Binding a mixed apolar and charged surface on a HicB family antitoxin

A binder for this site had to cover exposed leucine, methionine and tryptophan side chains while accommodating the backbone groups among them and the aspartates and arginines around them. Burying apolar surface is generally favorable, but burying a polar group without a partner is costly. The target was a type II toxin-antitoxin system HicB family antitoxin from Hyphomicrobiales, and the binder was a 68-residue minibinder.

Target sequence: MDYPIVIAPLSEDDGGGYVALAPDLLGCMSDGETPGEAAVAIQRAIEEWIDLAKRRGMDVPAPGSASKRQAAEKATLLKELRAVATSIDAVEARVDAVERMVREIEEKIEHVGAWERFAVLAGVPAARETVRDKHPS

Starting binder sequence: MTEAEAFLARARAKAPWLTEPRGPGGMEPEFVWRLAFRQLYREEHGRPIPRELLQRVLAAQRALIRAQ

Co-folded model of the target and the binder:
Amino acid sequence: MDYPIVIAPLSEDDGGGYVALAPDLLGCMSDGETPGEAAVAIQRAIEEWIDLAKRRGMDVPAPGSASKRQAAEKATLLKELRAVATSIDAVEARVDAVERMVREIEEKIEHVGAWERFAVLAGVPAARETVRDKHPS
Amino acid sequence: MTEAEAFLARARAKAPWLTEPRGPGGMEPEFVWRLAFRQLYREEHGRPIPRELLQRVLAAQRALIRAQ
């Protein structure tokens, strides 16, 4: 049974030395003063973990199962990120469309204003909407 | 059932050493618990366990071990 292991140094706050763990087997770990000692100790810890799990009727995860779960989670996250990016593109297209609409409205407003200025100069009454003034800046 | 209690129940169902009063190979049990909780939470949520939640889970685990 070849369970992958991870060996890492422990900080001084954690007592120094090295920890070894088997990611497939939750809570399966050992320590040692050197990386080599931690690597030897973890093999025994794996055997003990499996024996204890069997005595308690717990499932024994297969070697490599944590990596497969992590890969599946990463693939799911990437799929979600692509969906968000697509939604952002759609929002940008809507913003562009709204900006075009605003420019078209502004052009129509200026055209109405120009017509009203010509009507005043020519002495022709212009039809006007009464607009309640807000505090001008 | 609190978030900490629910999480602890899931962890104890997956990690046989969490129901033992001792750590594997004589390791300090609380160190083993912290790493197992950090590992499981990251697997379930894709992010590190919040410090406050970890503290509550550890407190609940201590209480369970003392009651055994």
């Amino acid at each position: 049974m070849d369970y992958p292991i991870v060996i890492a140094p422990l900080s001084e706050d954690d007592g120094g030395g090295y920890v070894a763990l088997a990611p497939d087997l939750l809570g399966c770990m050992s320590d040692g003063e050197t990386p080599g000692e931690a690597a030897v100790a973890i093999q025994r810890a794996i055997e003990e973990w499996i024996d204890l799990a069997k005595r308690r009727g717990m499932d024994v995860p297969a070697p490599g199962s944590a990596s497969k779960r992590q890969a599946a989670e990463k693939a799911t996250l990437l799929k979600e990120l692509r969906a968000v990016a697509t939604s952002i593109d759609a929002v940008e297209a809507r913003v562009d469309a709204v900006e075009r609409m605003v420019r078209e409205i502004e052009e129509k407003i200026e055209h109405v204003g120009a017509w009203e200025r010509f009507a005043v100069l020519a002495g022709v009454p212009a039809a006007r909407e009464t607009v309640r003034d807000k505090h001008p800046s | 059932m609190t978030e900490a209690e629910a999480f602890l129940a899931r962890a104890r169902a997956k990690a046989p050493w969490l129901t033992e009063p001792r750590g594997p190979g004589g390791m300090e049990p609380e160190f083993v618990w912290r790493l197992a909780f950090r590992q499981l939470y990251r697997e379930e949520h894709g992010r590190p366990i919040p410090r406050e939640l970890l503290q509550r889970v550890l407190a609940a685990q201590r209480a369970l071990i003392r009651a055994q």

At the start, binder loop residues P16 to E20 lay against the target helix bearing W49, L52 and R56, while the binder's second helix crossed target L26 and M29. All structures and binding outcomes described here were computed, and none was measured. Each trial altered the best design so far, called the parent.

The first trial was M27→Q/A36→L. Binder M27, in the loop, had rested on target strand residues M29, S30 and D31, and A36, in the second helix, on target L26. The model expected binding to fall sharply. It found no reliable placement for the variant, so neither the added polarity nor the added bulk could be singled out.

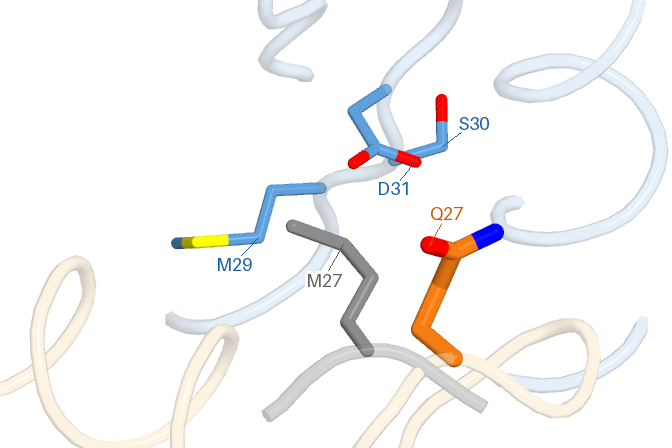
M27→Q beside target M29, S30 and D31, with the old side chain gray, the new one orange and target residues blue. Only one of the repeated predictions is pictured each time, with dashes for its possible hydrogen bonds; the description keeps to bonds found in a majority of the models.

Trial 2 made A15→G/V32→S, where loop residue A15 had touched target L26 and helical V32 had touched target M29. The predicted outcome was a large improvement, and the variant became the parent. The binder shifted, G15 only grazed the target, and S32 formed a hydrogen bond to the backbone of target G27. Binder L35 gained contact with target L21 and G27, and binder F31 exchanged target L10 for V84. Smaller residues may have allowed a better seating, although neither substitution was tested alone.

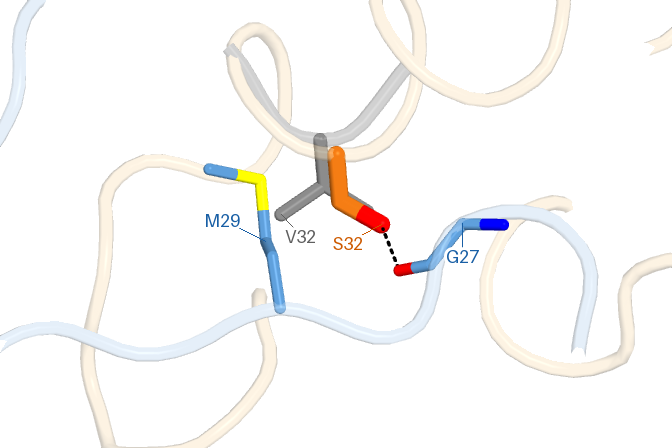
V32→S near target G27 and M29, with the old binder laid onto the new pose.

In trial 3, E30→H/S32→I replaced a second-helix glutamate that lacked a steady partner and the serine bonded to target G27. With this pair, modelled binding weakened greatly. I32 lay against target G27 and M29 in a shifted pose, while H30 found no lasting contact. Loss of the serine hydroxyl was a plausible cause, but a contribution from H30 could not be excluded.

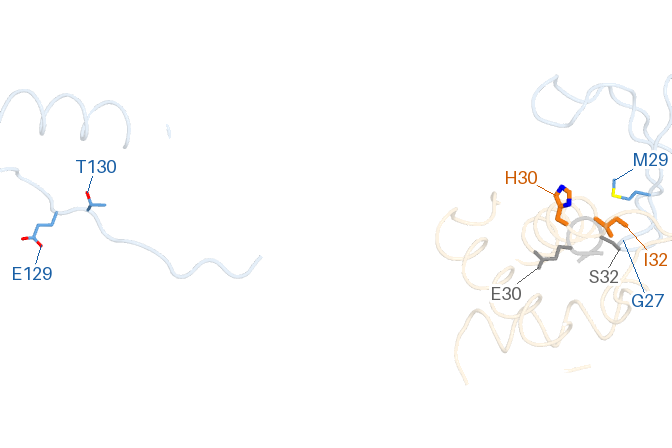
E30→H/S32→I with target G27, M29, E129 and T130.

Trial 4 applied F31→L/L35→D to the second helix, where F31 had contacted target M29 and V84, and L35 target L21, G27 and M29. The binder's predicted hold became much looser. L31 moved to target L81, D35 paired with target K74, and binder L40 left target L26. The new salt bridge apparently could not repay the lost apolar packing.

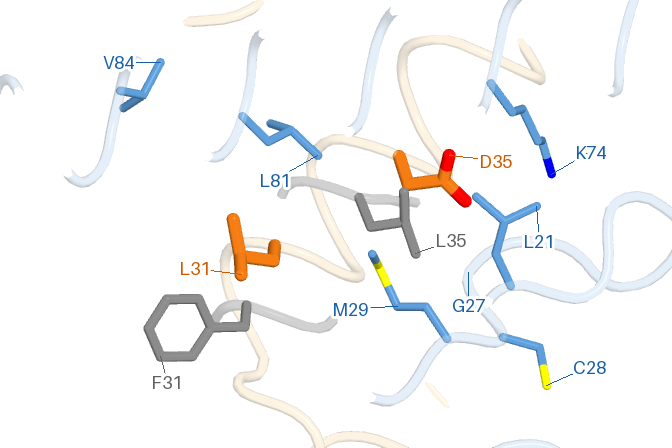
F31→L/L35→D among target L21, G27, M29, K74, L81 and V84.

Trial 5, A11→M, enlarged a first-helix residue that had only brushed target L26. Compared with the parent, its predicted binding was judged far worse. M11 settled against target L26 and the binder's loop gained contacts, while binder F31 lost target V84. These changes did not explain so large a loss.

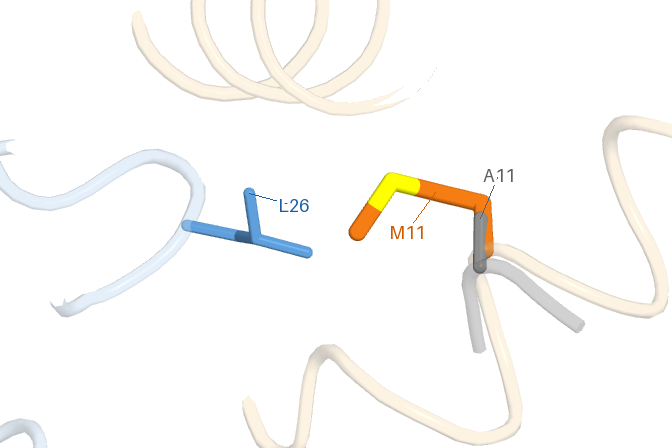
A11→M beside target L26.

In trial 6, W17→P removed a loop tryptophan that had lain against target E48, W49 and L52. In simulations, the variant bound much less favorably than the parent. No dependable pose emerged, which suggested that this parent needed either the broad indole surface or a backbone shape that proline disallowed.

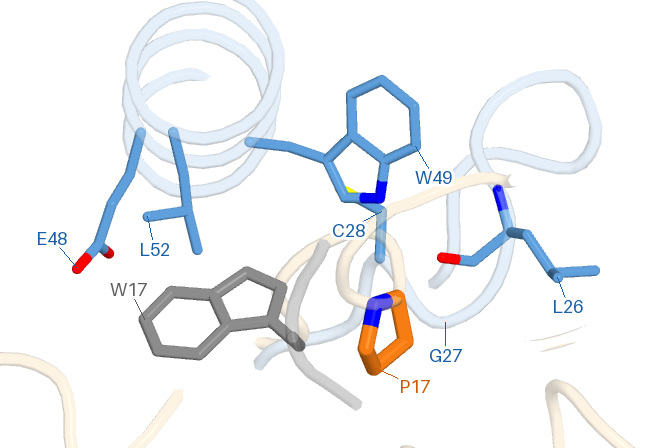
W17→P laid onto the parent's pose, near target E48, W49 and L52.

Trial 7 was E20→L, at a loop residue that had touched target L52 and formed a salt bridge with target R56. The model expected binding to fall. Leucine retained the L52 contact but could not pair with the arginine, and in the shifted pose binder S32 lost its bond to target G27. The charge seemed to supply something that packing alone did not.

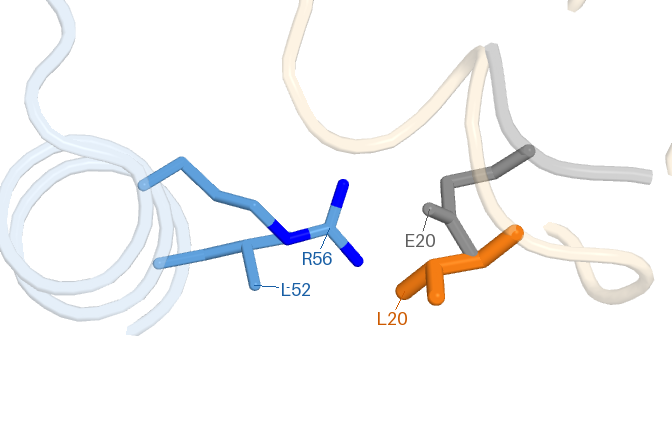
E20→L with target L52 and R56.

Trial 8, K14→E, reversed a first-helix charge at the fringe of target L26 and W49. The computed outcome for engagement was a large loss. E14 remained just as peripheral, but the pose moved and binder Q39 lost a hydrogen bond to the backbone of target G27. Added negative charge may have been unwelcome near an acid-rich site, though no direct contact showed this.

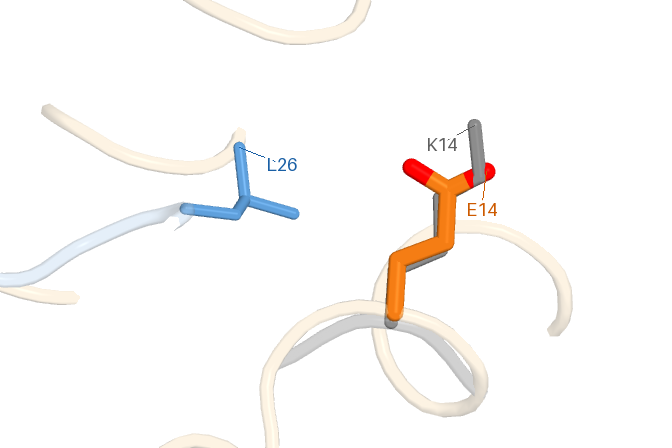
K14→E beside target L26.

Trial 9 combined E28→T/S32→T. Loop residue E28 had no persistent partner, whereas S32 had bonded to target G27. With both threonines, predicted binding weakened severely, and the complex could not be modelled with confidence. Threonine keeps a hydroxyl, so its extra methyl group may have crowded the target backbone, but the loss of E28 could also have been responsible.

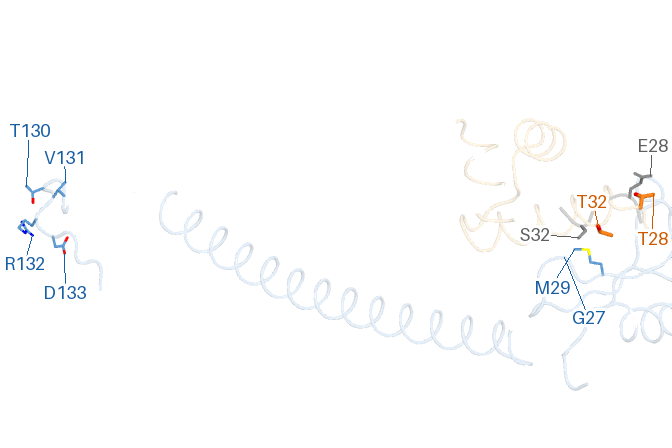
E28→T/S32→T with target G27, M29 and T130 to D133.

In trial 10, E20→D shortened the side chain that had reached both target L52 and R56. The modelled grip on the target was looser. D20 preserved the salt bridge but gave up L52, and the binder shifted. Together with the leucine variant, this implied that glutamate served twice, packing through its methylene groups and pairing through its carboxylate.

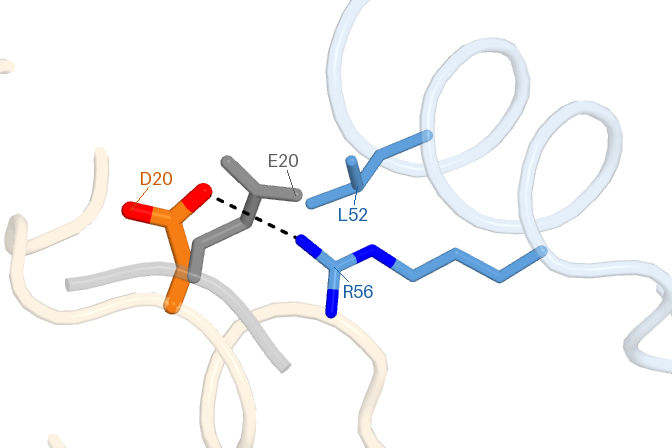
E20→D with target L52 and R56.

Trial 11 made R12→I/E30→L. R12, in the first helix, had skimmed target M58, and E30 had made no stable contact. The model judged binding far worse than the parent's and gave no trustworthy pose. Replacing two probably exposed charges with apolar groups may have disfavored the binder's structure, but the contacts offered no explanation.

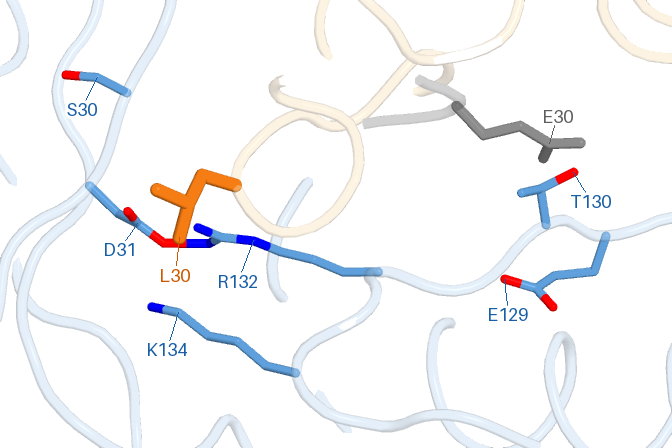
E30→L laid onto the parent's pose, near target S30, D31, E129 and R132.

Trial 12 was R22→P/E30→R, which removed a loop arginine lying near the like charge of target R55 and reversed the charge of unpartnered E30. The simulated variant bound far less favorably, with no well-defined placement. Any relief of repulsion was presumably outweighed by proline's restriction of the loop, the new charge on the helix, or both.

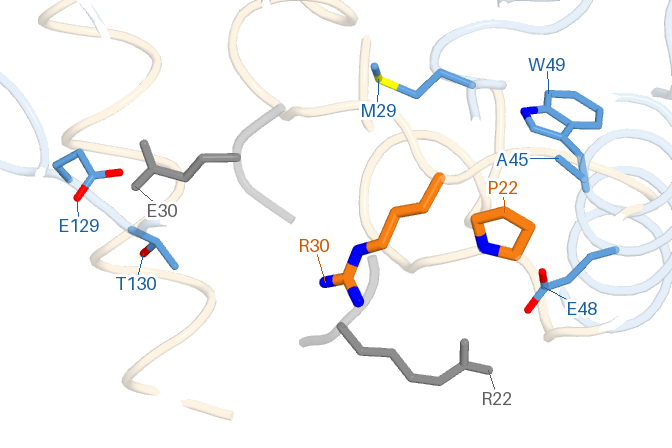
R22→P/E30→R laid onto the parent's pose, with target M29, E48, W49 and E129.

In trial 13, P16→L altered the loop residue nestled among target W49, L52, A53 and M58. Binding was expected to drop steeply, and the model could not place the binder reliably. Since leucine is also apolar, the compact shape and fixed backbone of proline probably mattered more than hydrophobicity alone.

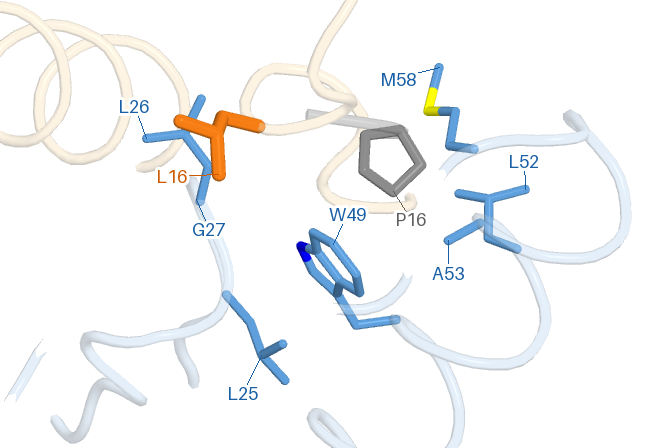
P16→L laid onto the parent's pose, among target W49, L52, A53 and M58.

Trial 14, A36→D, put a carboxylate where a second-helix methyl group had met target L26. The predicted result was a large loss of engagement, without a credible pose. A charge pressed against leucine would shed water and gain no partner. The earlier variant with leucine here was also consistent with a need for a small residue, though it carried another substitution.

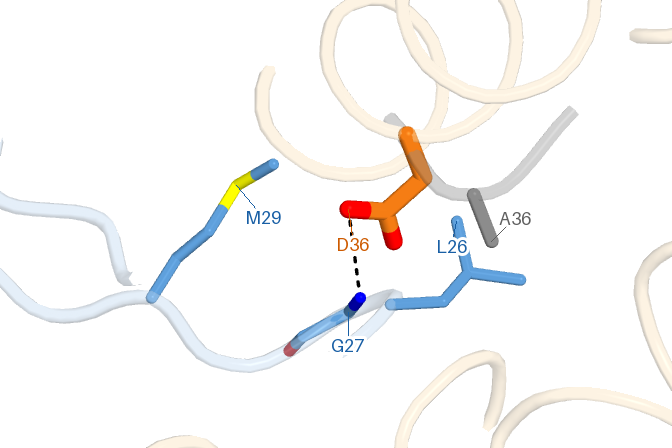
A36→D near target L26, G27 and M29.

Trial 15 made F31→K, replacing the ring that had rested on target M29 and V84. With lysine, predicted binding improved, and this variant became the parent, retaining G15 and S32. Binder K31 formed a salt bridge with target D31 and a hydrogen bond to the backbone of target D14. As the pose shifted, binder R34 paired with target D14 and binder K14 met target L26, although S32 lost its bond to target G27 and L35 left target L21 and G27. A long cationic side chain appeared to suit this acidic edge better than an aromatic ring.

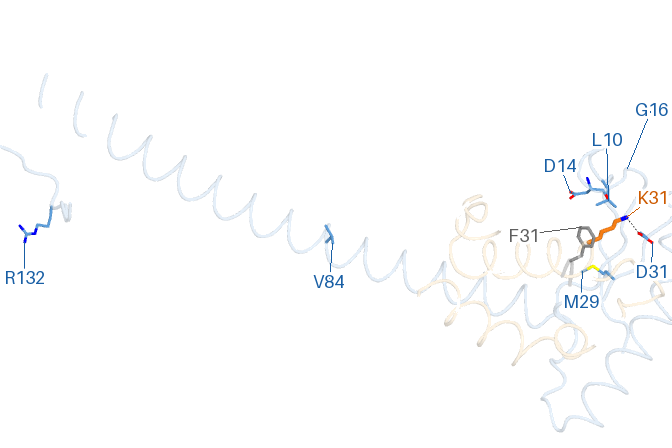
F31→K with target L10, D14, M29, D31 and V84.

Trial 16 repeated W17→P in the new parent, where the tryptophan had covered target W49 and L52. The predicted hold was neither appreciably tighter nor looser, and the parent was kept. P17 touched target G27 and W49, while binder K14 lost its packing against target L26. The contrast with trial 6 suggested that the need for tryptophan depended on the rest of the interface, perhaps because K31 now supplied another anchor.

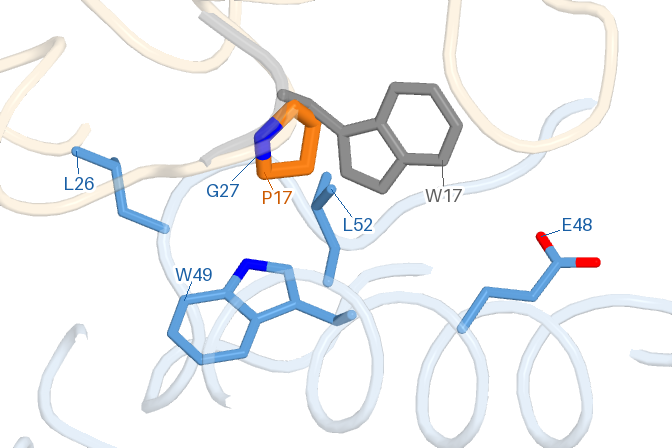
W17→P with target G27, W49 and L52.

In trial 17, R34→K exchanged the second-helix cation that had paired with target D14. Its computed binding was judged about equivalent, and arginine was retained. K34 scarcely reached D14, and binder K31 lost its hydrogen bond to that residue's backbone. These particular links seemed to add little, at least while the positive charge remained.

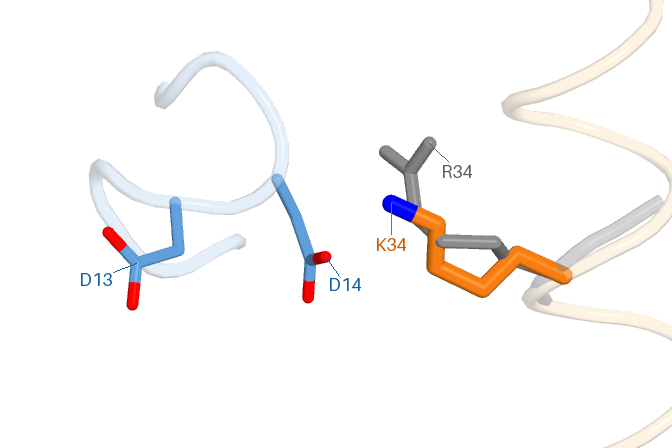
R34→K near target D13 and D14.

Trial 18, T19→S, trimmed a methyl group from the loop residue hydrogen-bonded to target R56. In simulations the variant bound about as favorably as the parent, and it was not carried forward. S19 made only glancing contact with R56. The hydrogen bond was probably dispensable because binder E20 still paired with the same arginine.

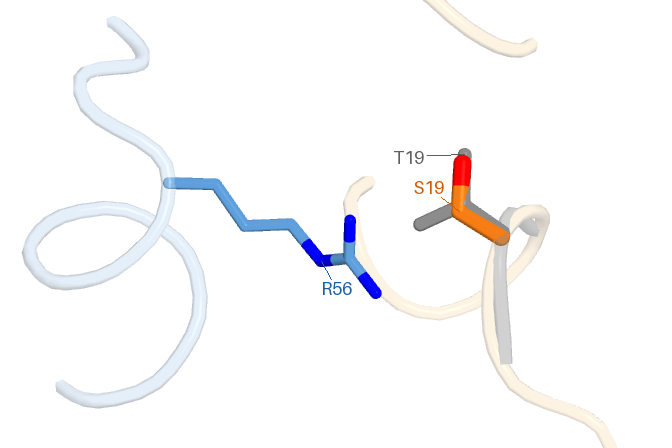
T19→S beside target R56.

Trial 19 combined W17→P/Q39→E. W17 had contacted target W49 and L52, while Q39, in the second helix, had touched target L26 and bonded to the backbone of target P23. The model expected binding to fall greatly. Both new residues kept the packing contacts, but E39 lost the hydrogen bond. Because W17→P alone had been neutral in this parent, the result implicated Q39→E, alone or in concert with the proline. A likely reason was that glutamate, unlike glutamine, cannot donate a hydrogen bond to a backbone carbonyl.

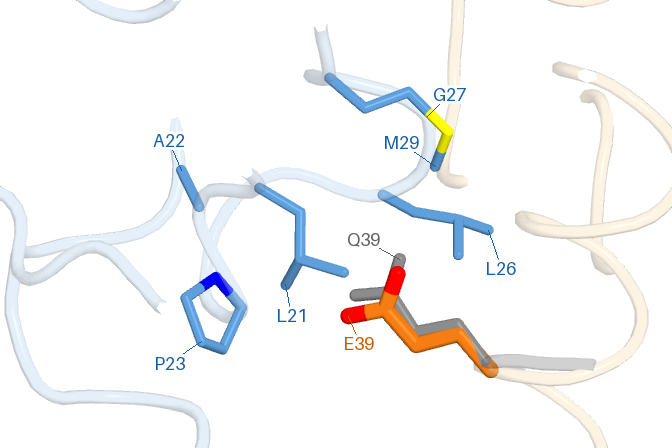
Q39→E with target L21, P23, L26 and G27.

The best design overall came from trial 15 and carried A15→G/V32→S/F31→K. It was predicted to bind far better than the starting design, through a confidently modelled interface.

Final binder sequence: MTEAEAFLARARAKGPWLTEPRGPGGMEPEKSWRLAFRQLYREEHGRPIPRELLQRVLAAQRALIRAQ

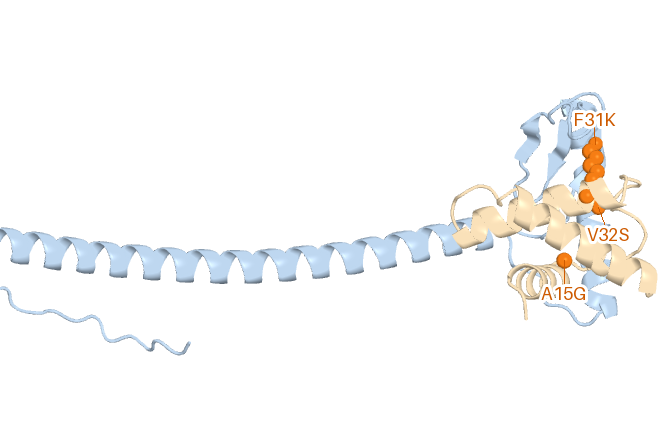
The final complex, with the target pale blue, the binder pale orange and side chains that differ from the start as orange spheres.

Taken together, the predictions favored an apolar center bordered by complementary charges. In the binder's loop, they favored proline at 16 against target W49, L52, A53 and M58, and glutamate at 20 to reach both target L52 and R56. Binder M27 and L35 covered target M29, and L40 covered target L26, although none was varied alone. The second helix did best with alanine at 36, a hydrogen-bond-donating glutamine at 39, and lysine at 31 facing target D14 and D31. Binder R34 and R38 also paired with target D14, and E43 with target R69. Glycine at 15 and serine at 32 were favored as a pair.

The model tolerated serine at binder position 19 and lysine at 34, but accepted proline at 17 only once K31 was present. It disfavored variants that brought acidic side chains toward target L26 and M29 (binder positions 14, 35, 36 and 39) or added bulk at 11, 16, 32 or 36, with the caution that several of these substitutions were tested only in pairs.